Side-chain changes in a minibinder against CcmA

The starting design is a 63-residue minibinder that lays two helices against the strands and adjoining loops of CcmA, a cell shape determination protein from Azospira. All structures here are computer models, and effects on binding are predicted from them rather than measured.

Target sequence: MKNIKGSRFGSGGLPPMQGVIPASATLHGDLEFSGGLWVDGHVRGDLRGREGQDPVLVINHDASIKGHLIADHIIVHGTVSGGIEARASLTLGPSARVRGGHIRYGEVSIAEGATVSGQMHCTALPGEAPAATEAPRRVTKVRSAG

Starting binder: SSFFENLKEASKKFDELLEKAKKGNVEFKFELMGKEFEYKGSSDKEEIEEFYKKVLQFIFENA

In silico complex, binder last:
Amino acid sequence: MKNIKGSRFGSGGLPPMQGVIPASATLHGDLEFSGGLWVDGHVRGDLRGREGQDPVLVINHDASIKGHLIADHIIVHGTVSGGIEARASLTLGPSARVRGGHIRYGEVSIAEGATVSGQMHCTALPGEAPAATEAPRRVTKVRSAG
Amino acid sequence: SSFFENLKEASKKFDELLEKAKKGNVEFKFELMGKEFEYKGSSDKEEIEEFYKKVLQFIFENA
């Protein structure tokens, strides 16, 4: 059994930003990772963070992904064409461009300027405080004409 | 969650820093999780990205 590292340790834990896909690179194929993955380049395939390892995926401004993103926390500054499964949280920066079929998250932040096209599904458990949002009307109402 | 709020704030500061850096050398300061972060350097995107990675590293290590 491999113990979880870098999630709740406090001191001496594993560095969470272990992986980098550089701007000059294009990855063809799927990648499974743990901890943090920083993407500056291009990916044609799926990026899958190992469950129970607190995976964080950062898509930088110039990066482009064509495929599915699966992680606990996903931060998008660049372009994603494909599905997103952010098991806990999704953050879309102002330059984010997301064109996907299904976008799943527990919590979400969408900056002014971000473009999102697709079906958004909040997977937060019952008992979360969704009353401050008319979430289906505010979040899932994505304009494709934009 | 406080972890999500910190990731969100770090992302916002990164974008703010990139915007300020469009005009050349930049000084940029903010506080997150009780720590003051300061960037004082060039508009080099790679240098700014290294700073952002340090902020994320701090969030992960202290979450």
């Amino acid at each position: 059994m491999k113990n979880i590292k870098g999630s709740r340790f406090g001191s001496g834990g594993l560095p969470p930003m272990q992986g980098v896909i550089p701007a000059s690179a294009t990855l063809h194929g799927d990648l499974e990772f743990s901890g943090g993955l920083w993407v500056d380049g291009h990916v044609r395939g799926d990026l899958r963070g190992r469950e129970g390892q607190d995976p964080v995926l950062v898509i930088n401004h110039d990066a482009s992904i064509k495929g599915h993103l699966i992680a606990d926390h996903i931060i998008v500054h660049g372009t994603v064409s494909g599905g997103i499964e952010a098991r806990a949280s999704l953050t879309l920066g102002p330059s984010a461009r997301v064109r996907g079929g299904h976008i799943r998250y527990g919590e979400v932040s969408i900056a002014e300027g971000a473009t999102v096209s697709g079906q958004m599904h909040c997977t937060a458990l019952p008992g979360e405080a969704p009353a401050a949002t008319e979430a289906p009307r505010r979040v899932t109402k994505v304009r494709s004409a934009g | 969650s406080s972890f999500f709020e910190n990731l969100k704030e770090a992302s916002k500061k990164f974008d703010e820093l990139l915007e300020k850096a469009k005009k050349g050398n930049v000084e940029f300061k903010f506080e997150l999780m009780g720590k003051e972060f300061e960037y004082k350097g060039s508009s080099d995107k790679e240098e700014i990205e290294e700073f952002y990675k340090k902020v994320l590293q701090f969030i992960f290590e202290n979450a």

On the binder's first helix, F3 and L7 meet target H73, with L7 also covering I75, while F4 lies across target S89, E107, V108 and S109. Farther along, F14, D15 and L18 reach the target loops bearing H61, H77 and P94. On the second helix, K45 forms a salt bridge with target D62, and Y52, K53 and L56 gather around target W38. Binder Q57 and F60 finish the interface near target P16, M17 and V56. This design is the first reference, and a candidate replaces the reference only by outperforming it.

The first candidate combines L7->H and F60->W, and its predicted affinity is lower. Histidine puts a polar ring where leucine meets target H73 and I75, and tryptophan needs more room beside target M17 and V56. The model cannot place this binder reliably, so either explanation is tentative.

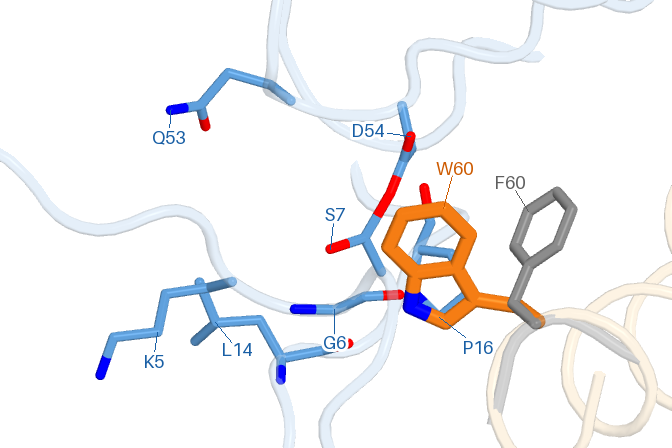
F60->W is overlaid on the reference pose near target L14, P16 and D54, with the old side chain gray, the new one orange and target residues blue. In every panel, a dashed line is a polar contact in that particular model; the text follows the consensus of the predictions, so the two can differ.

Pairing F4->A with Y52->F is expected to reduce affinity. Alanine removes the ring spanning target S89 and E107 through S109, while phenylalanine lacks the hydroxyl that can hydrogen bond to target H77. No dependable pose emerges, and the two losses cannot be separated.

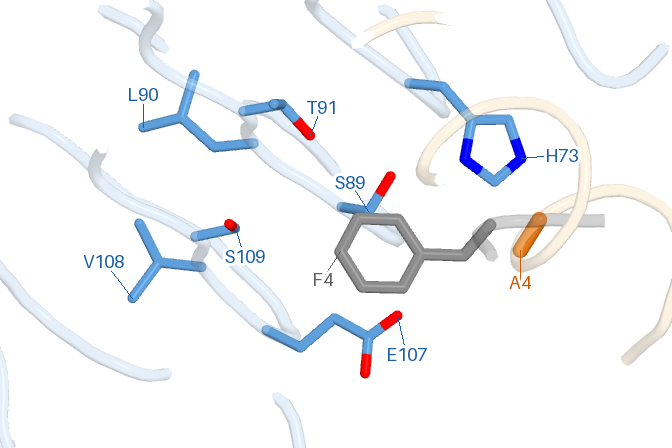
F4->A is shown with target S89, E107, V108 and S109.

With F4->W and L18->R, the modelled interface deteriorates. The larger ring may fit poorly against target S89 and V108, or arginine may be a poor substitute for the leucine beside target H61. The binder's placement is too uncertain to decide.

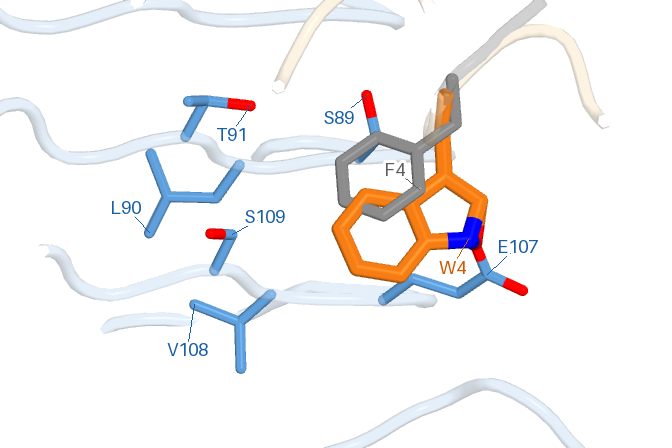
F4->W appears beside target S89 through T91 and E107 through S109.

The single change F14->N is expected to hurt badly. Phenylalanine rests against target H61 and H77, and with asparagine the binder has no well-defined position. A small polar amide probably cannot replace the broad surface that a ring offers these histidines.

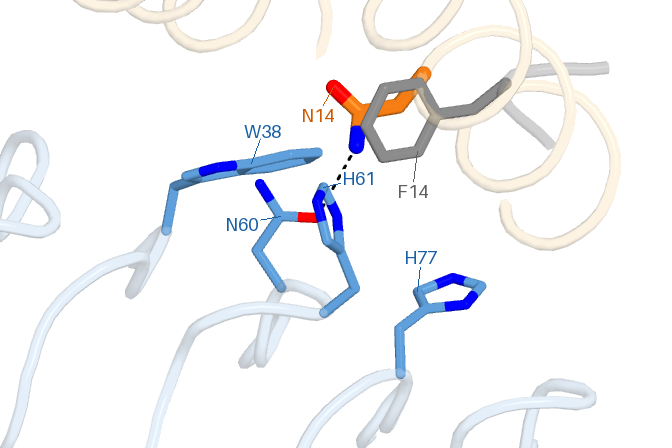
F14->N is shown among target W38, N60, H61 and H77.

Predicted affinity is lower for D15->E together with F60->N. The first lengthens the acid beside target P94, and the second takes a hydrophobic partner away from target M17 and V56. That loss is a plausible cost, but the paired changes and an uncertain pose leave the cause open.

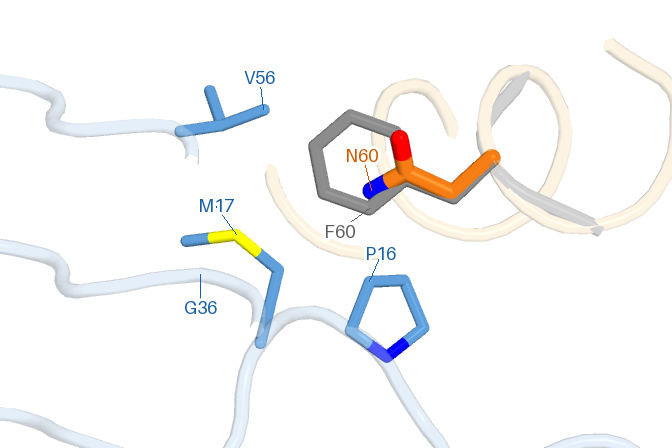
F60->N is overlaid on the reference pose near target P16, M17 and V56.

A candidate carrying F3->I, L7->Q and Q57->Y is expected to hurt binding. It alters both side chains covering target H73, makes the partner of target I75 polar, and introduces a ring near target P16. Its new contacts cannot be read with confidence.

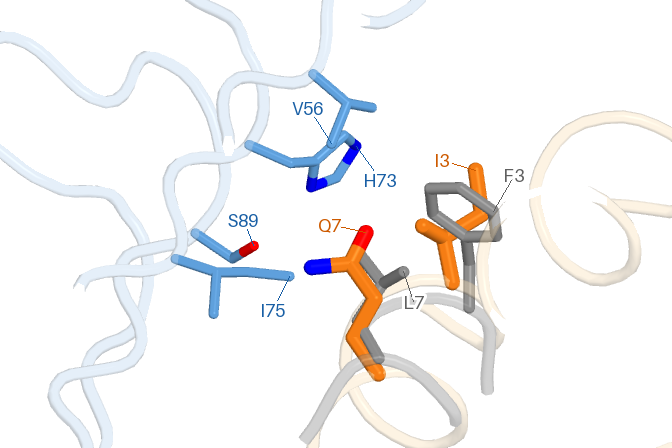
L7->Q and F3->I are shown with target V56, H73, I75 and S89.

E49->N with K53->M leaves predicted affinity about the same. Asparagine removes a negative charge close to target D40 but gives up the hydrogen bond to target N60, so the effects may cancel. Methionine leans on target W38 as lysine does. The starting design remains the reference.

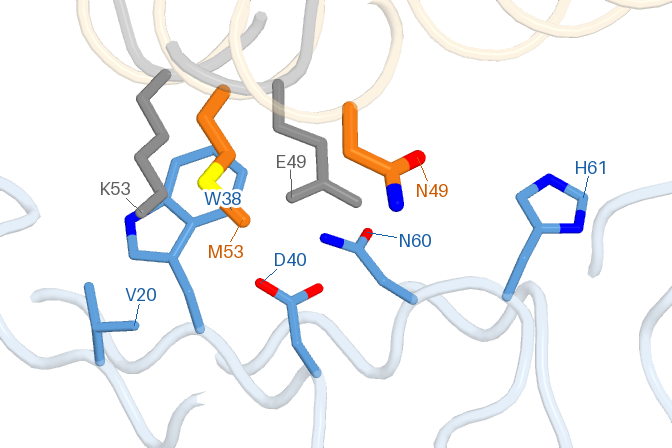
K53->M and E49->N appear near target W38, D40 and N60.

Together, F14->Y and D15->E are expected to enhance affinity. Tyrosine keeps the ring against target H61 and H77 and adds a hydrogen bond to target N60. Glutamate, one carbon longer than aspartate, still touches target P94 and now hydrogen bonds to both histidines. Either change or both could supply the gain, since each adds polar contacts while keeping the old ones. Both enter the reference.

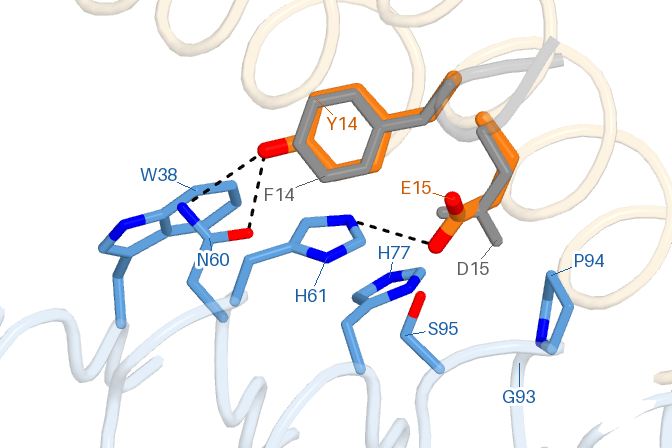
F14->Y and D15->E are shown with target N60, H61, H77 and P94.

With L56->F, predicted affinity is much lower. In the current reference this leucine only grazes target V58 and I75, yet phenylalanine leaves the binder without a reliable pose. Light contact need not mean spare room, and a rigid ring may crowd the interface or the binder's own helices.

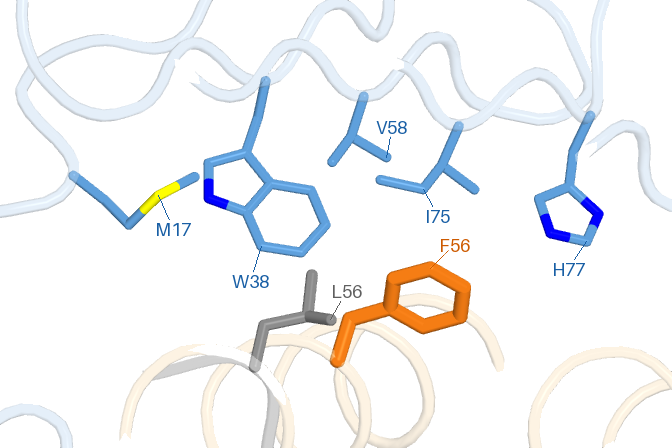
L56->F appears among target M17, W38, V58 and I75.

The modelled interface improves greatly with F3->M and K45->R. The partners stay the same: methionine meets target H73, and arginine keeps the salt bridge to target D62. A flexible methionine may settle more closely, and arginine's broad charged group may engage the carboxylate better, though the contacts alone do not explain so large a gain. This candidate becomes the reference.

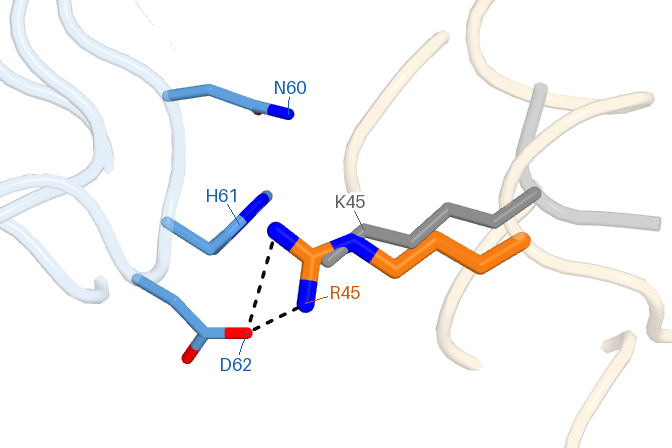
K45->R is shown beside target N60, H61 and D62.

Combining S1->N, F4->L and E49->Y is expected to reduce affinity. The binder's first residue loses its hydrogen bonds to target E107, while leucine keeps the partners of F4 with a smaller surface. Tyrosine touches target N60 but loses the hydrogen bond there and the contact with target W38. Other contacts rearrange too, so no single change takes the blame.

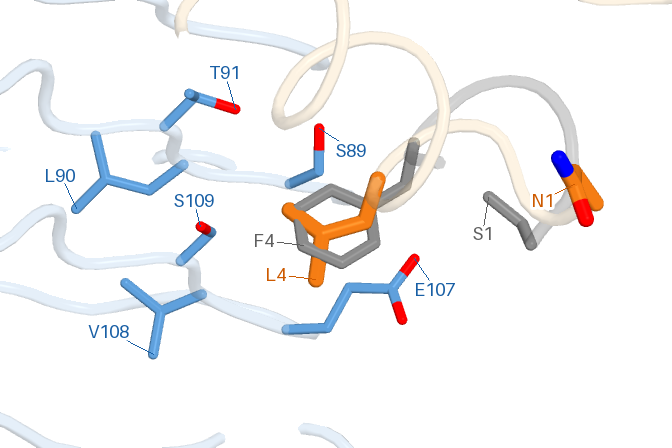
F4->L and S1->N appear with target S89, E107, V108 and S109.

M3->F and E15->D, both returns to starting residues, give much lower predicted affinity. Phenylalanine still meets target H73, but aspartate keeps only target P94 and loses the hydrogen bonds to H61 and H77. Binder E49 also leaves target W38. This suggests that reach matters at position 15, although position 3 may share the cost.

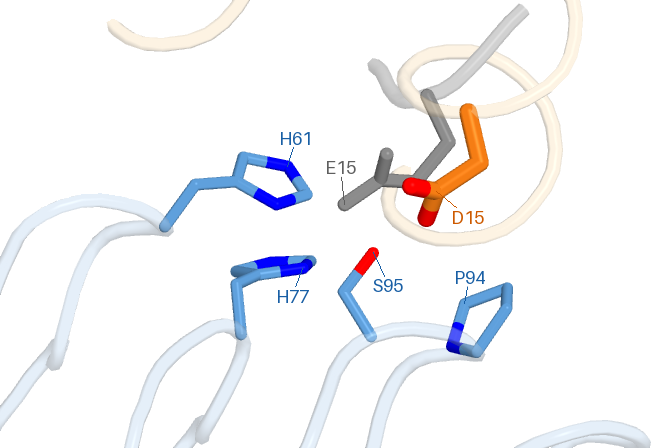
E15->D is shown with target H61, H77 and P94.

With S11->E and F60->W, the modelled interface deteriorates sharply. Glutamate presses against target H77 and T91, which serine only brushes, and binder E15 loses its close packing with H77. Tryptophan leaves target V56 for L14, G35 and a hydrogen bond to the D54 backbone. The new contacts may be poor compensation for those they displace.

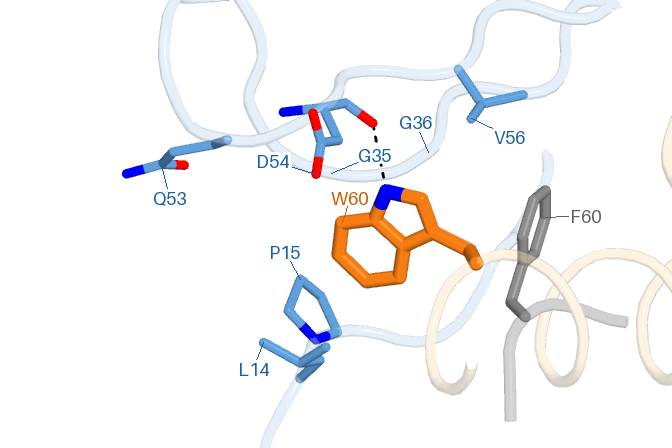
F60->W appears near target L14, G35, D54 and V56.

L7->A paired with E61->D is expected to hurt considerably. Alanine loses target H73 and scarcely reaches I75, and aspartate gives up a faint contact with target K5. The whole binder shifts, loosening E15 from target H77 and E49 from target W38. Losing the leucine's bulk seems the likelier cause, but this pair does not isolate it.

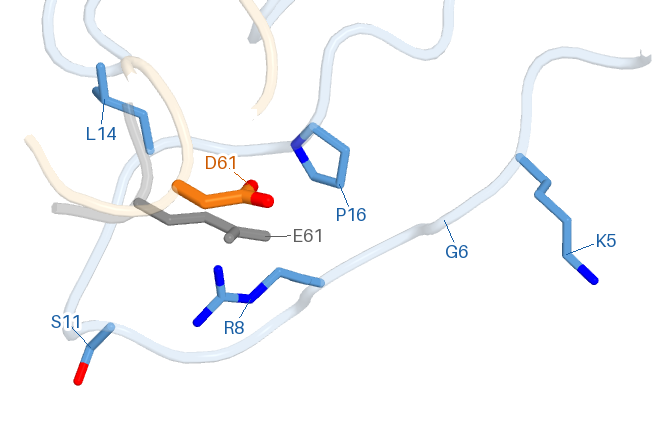
E61->D is shown with target K5, R8 and P16.

Predicted affinity is higher with F60->M alone. In the reference, phenylalanine rests only on target V56, whereas methionine also reaches target M17, G35 and G36. A flexible hydrophobic chain seems to follow this surface better than a ring. The change is carried forward.

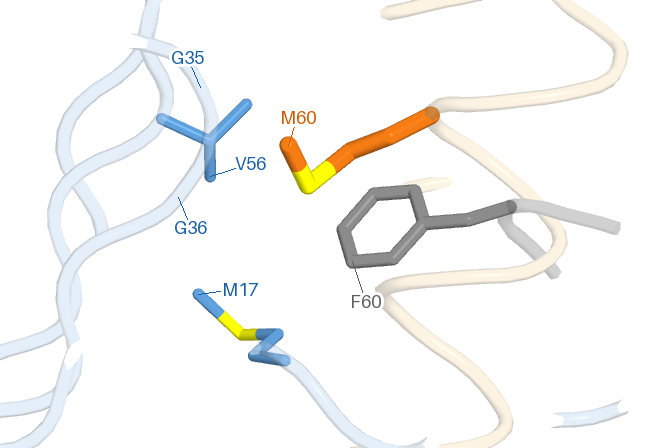
F60->M appears among target M17, G35, G36 and V56.

The combination of S11->A, S42->G and Q57->N is expected to help. Asparagine stays against target P16 and, while giving up some packing, gains a hydrogen bond to the backbone of target M17. Binder M60 trades target G36 for P16. Alanine skims the target much as serine does, and position 42 has no lasting contact either way. The backbone bond is an appealing but unproven explanation, and all three changes join the reference.

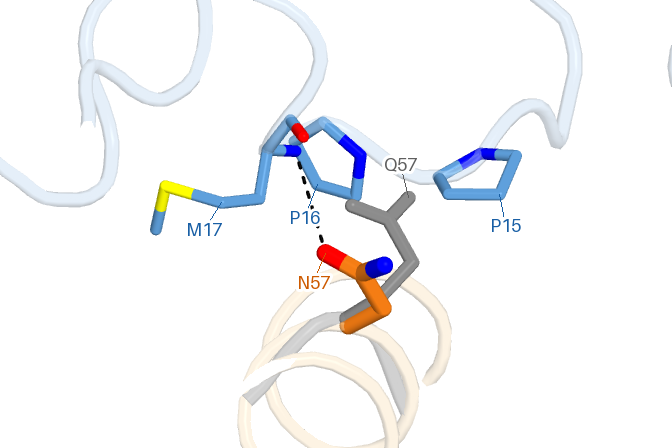
Q57->N is shown beside target P15, P16 and M17, with the old binder overlaid on the new pose.

On its own, L7->Q is expected to reduce affinity steeply. Glutamine touches the same target residues, H73 and I75, so the difference probably lies in chemistry. Burying an amide against isoleucine costs it hydrogen bonds with water, a penalty that leucine does not pay.

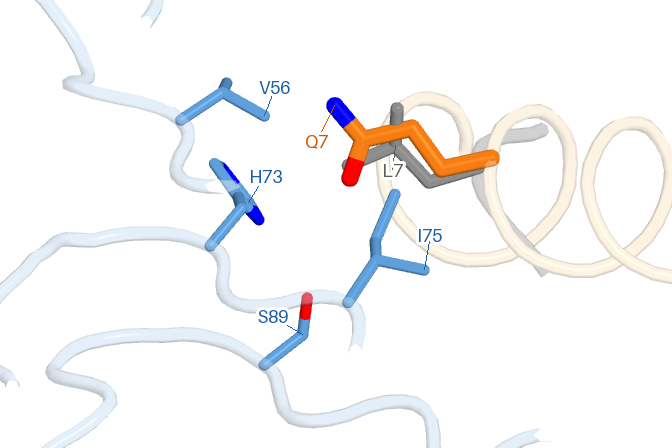
L7->Q appears with target V56, H73, I75 and S89.

E5->K makes little difference to predicted affinity. Neither side chain holds a steady contact with the target, which probably explains why the charge reversal is tolerated. The reference keeps glutamate.

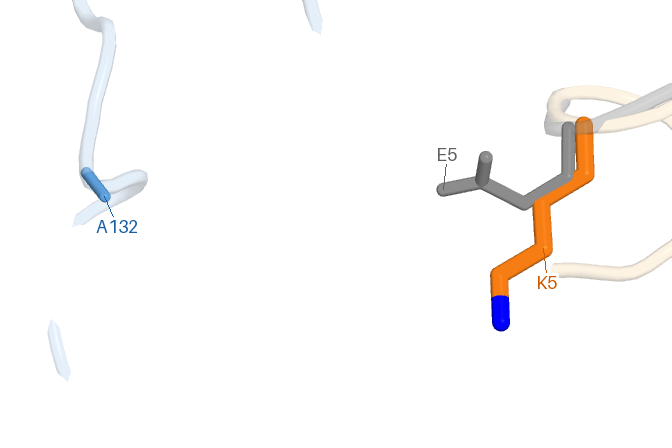
E5->K is shown with target A132.

For K53->M alone, predicted affinity is essentially unchanged. Both side chains lie against target W38, suggesting that lysine contributes through its hydrocarbon stretch more than its charge. Lysine stays.

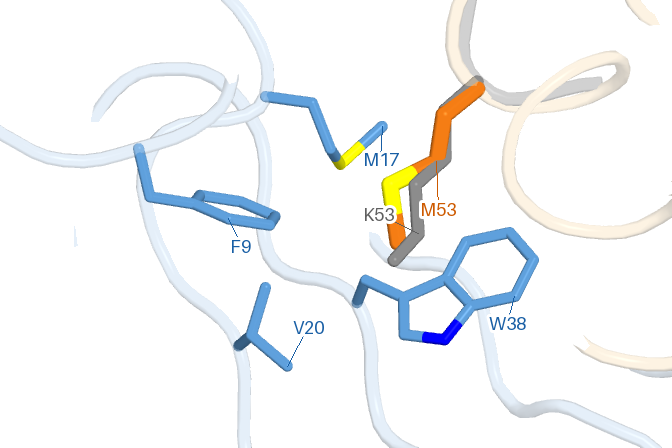
K53->M appears near target F9, M17, V20 and W38.

The best design overall carries F3->M, S11->A, F14->Y, D15->E, S42->G, K45->R, Q57->N and F60->M. Its interface is modelled with confidence, and its predicted affinity is much higher than that of the start.

Final binder: SSMFENLKEAAKKYEELLEKAKKGNVEFKFELMGKEFEYKGGSDREEIEEFYKKVLNFIMENA

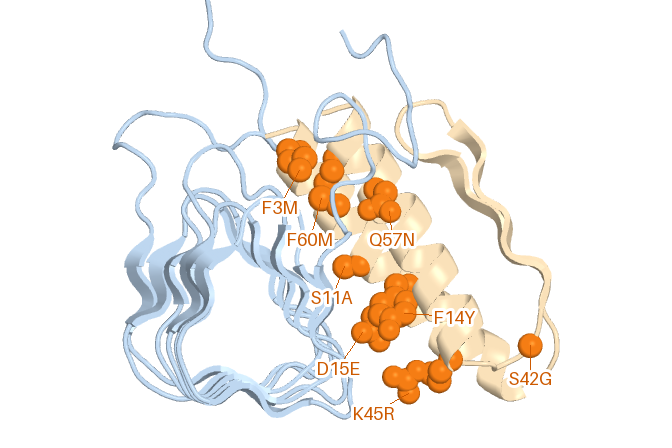
The final complex shows the target in pale blue and the binder in pale orange, with side chains that differ from the start as orange spheres.

Against CcmA, the predictions favor hydrophobic side chains along the strands and well-placed polar groups at the loops. The clearest evidence supports binder leucine at 7 against target H73 and I75, an aromatic ring at 14 against target H61 and H77, and methionine at 60 beside target V56. The best models also retain binder F4 across target S89 and E107 through S109, and Y52 against target W38 and H77. Supported only in combination are binder Y14 and E15 hydrogen bonding to target N60, H61 and H77, M3 against target H73, R45 paired with target D62, and N57 at the target M17 backbone.

The predictions argue against small or polar replacements for the leucine at 7, loss of the ring at 14 and phenylalanine at 56. Less directly, they disfavor tryptophan at 60 and glutamate at 11. Binder position 5 tolerates either charge, and position 53 accepts either lysine or methionine against target W38.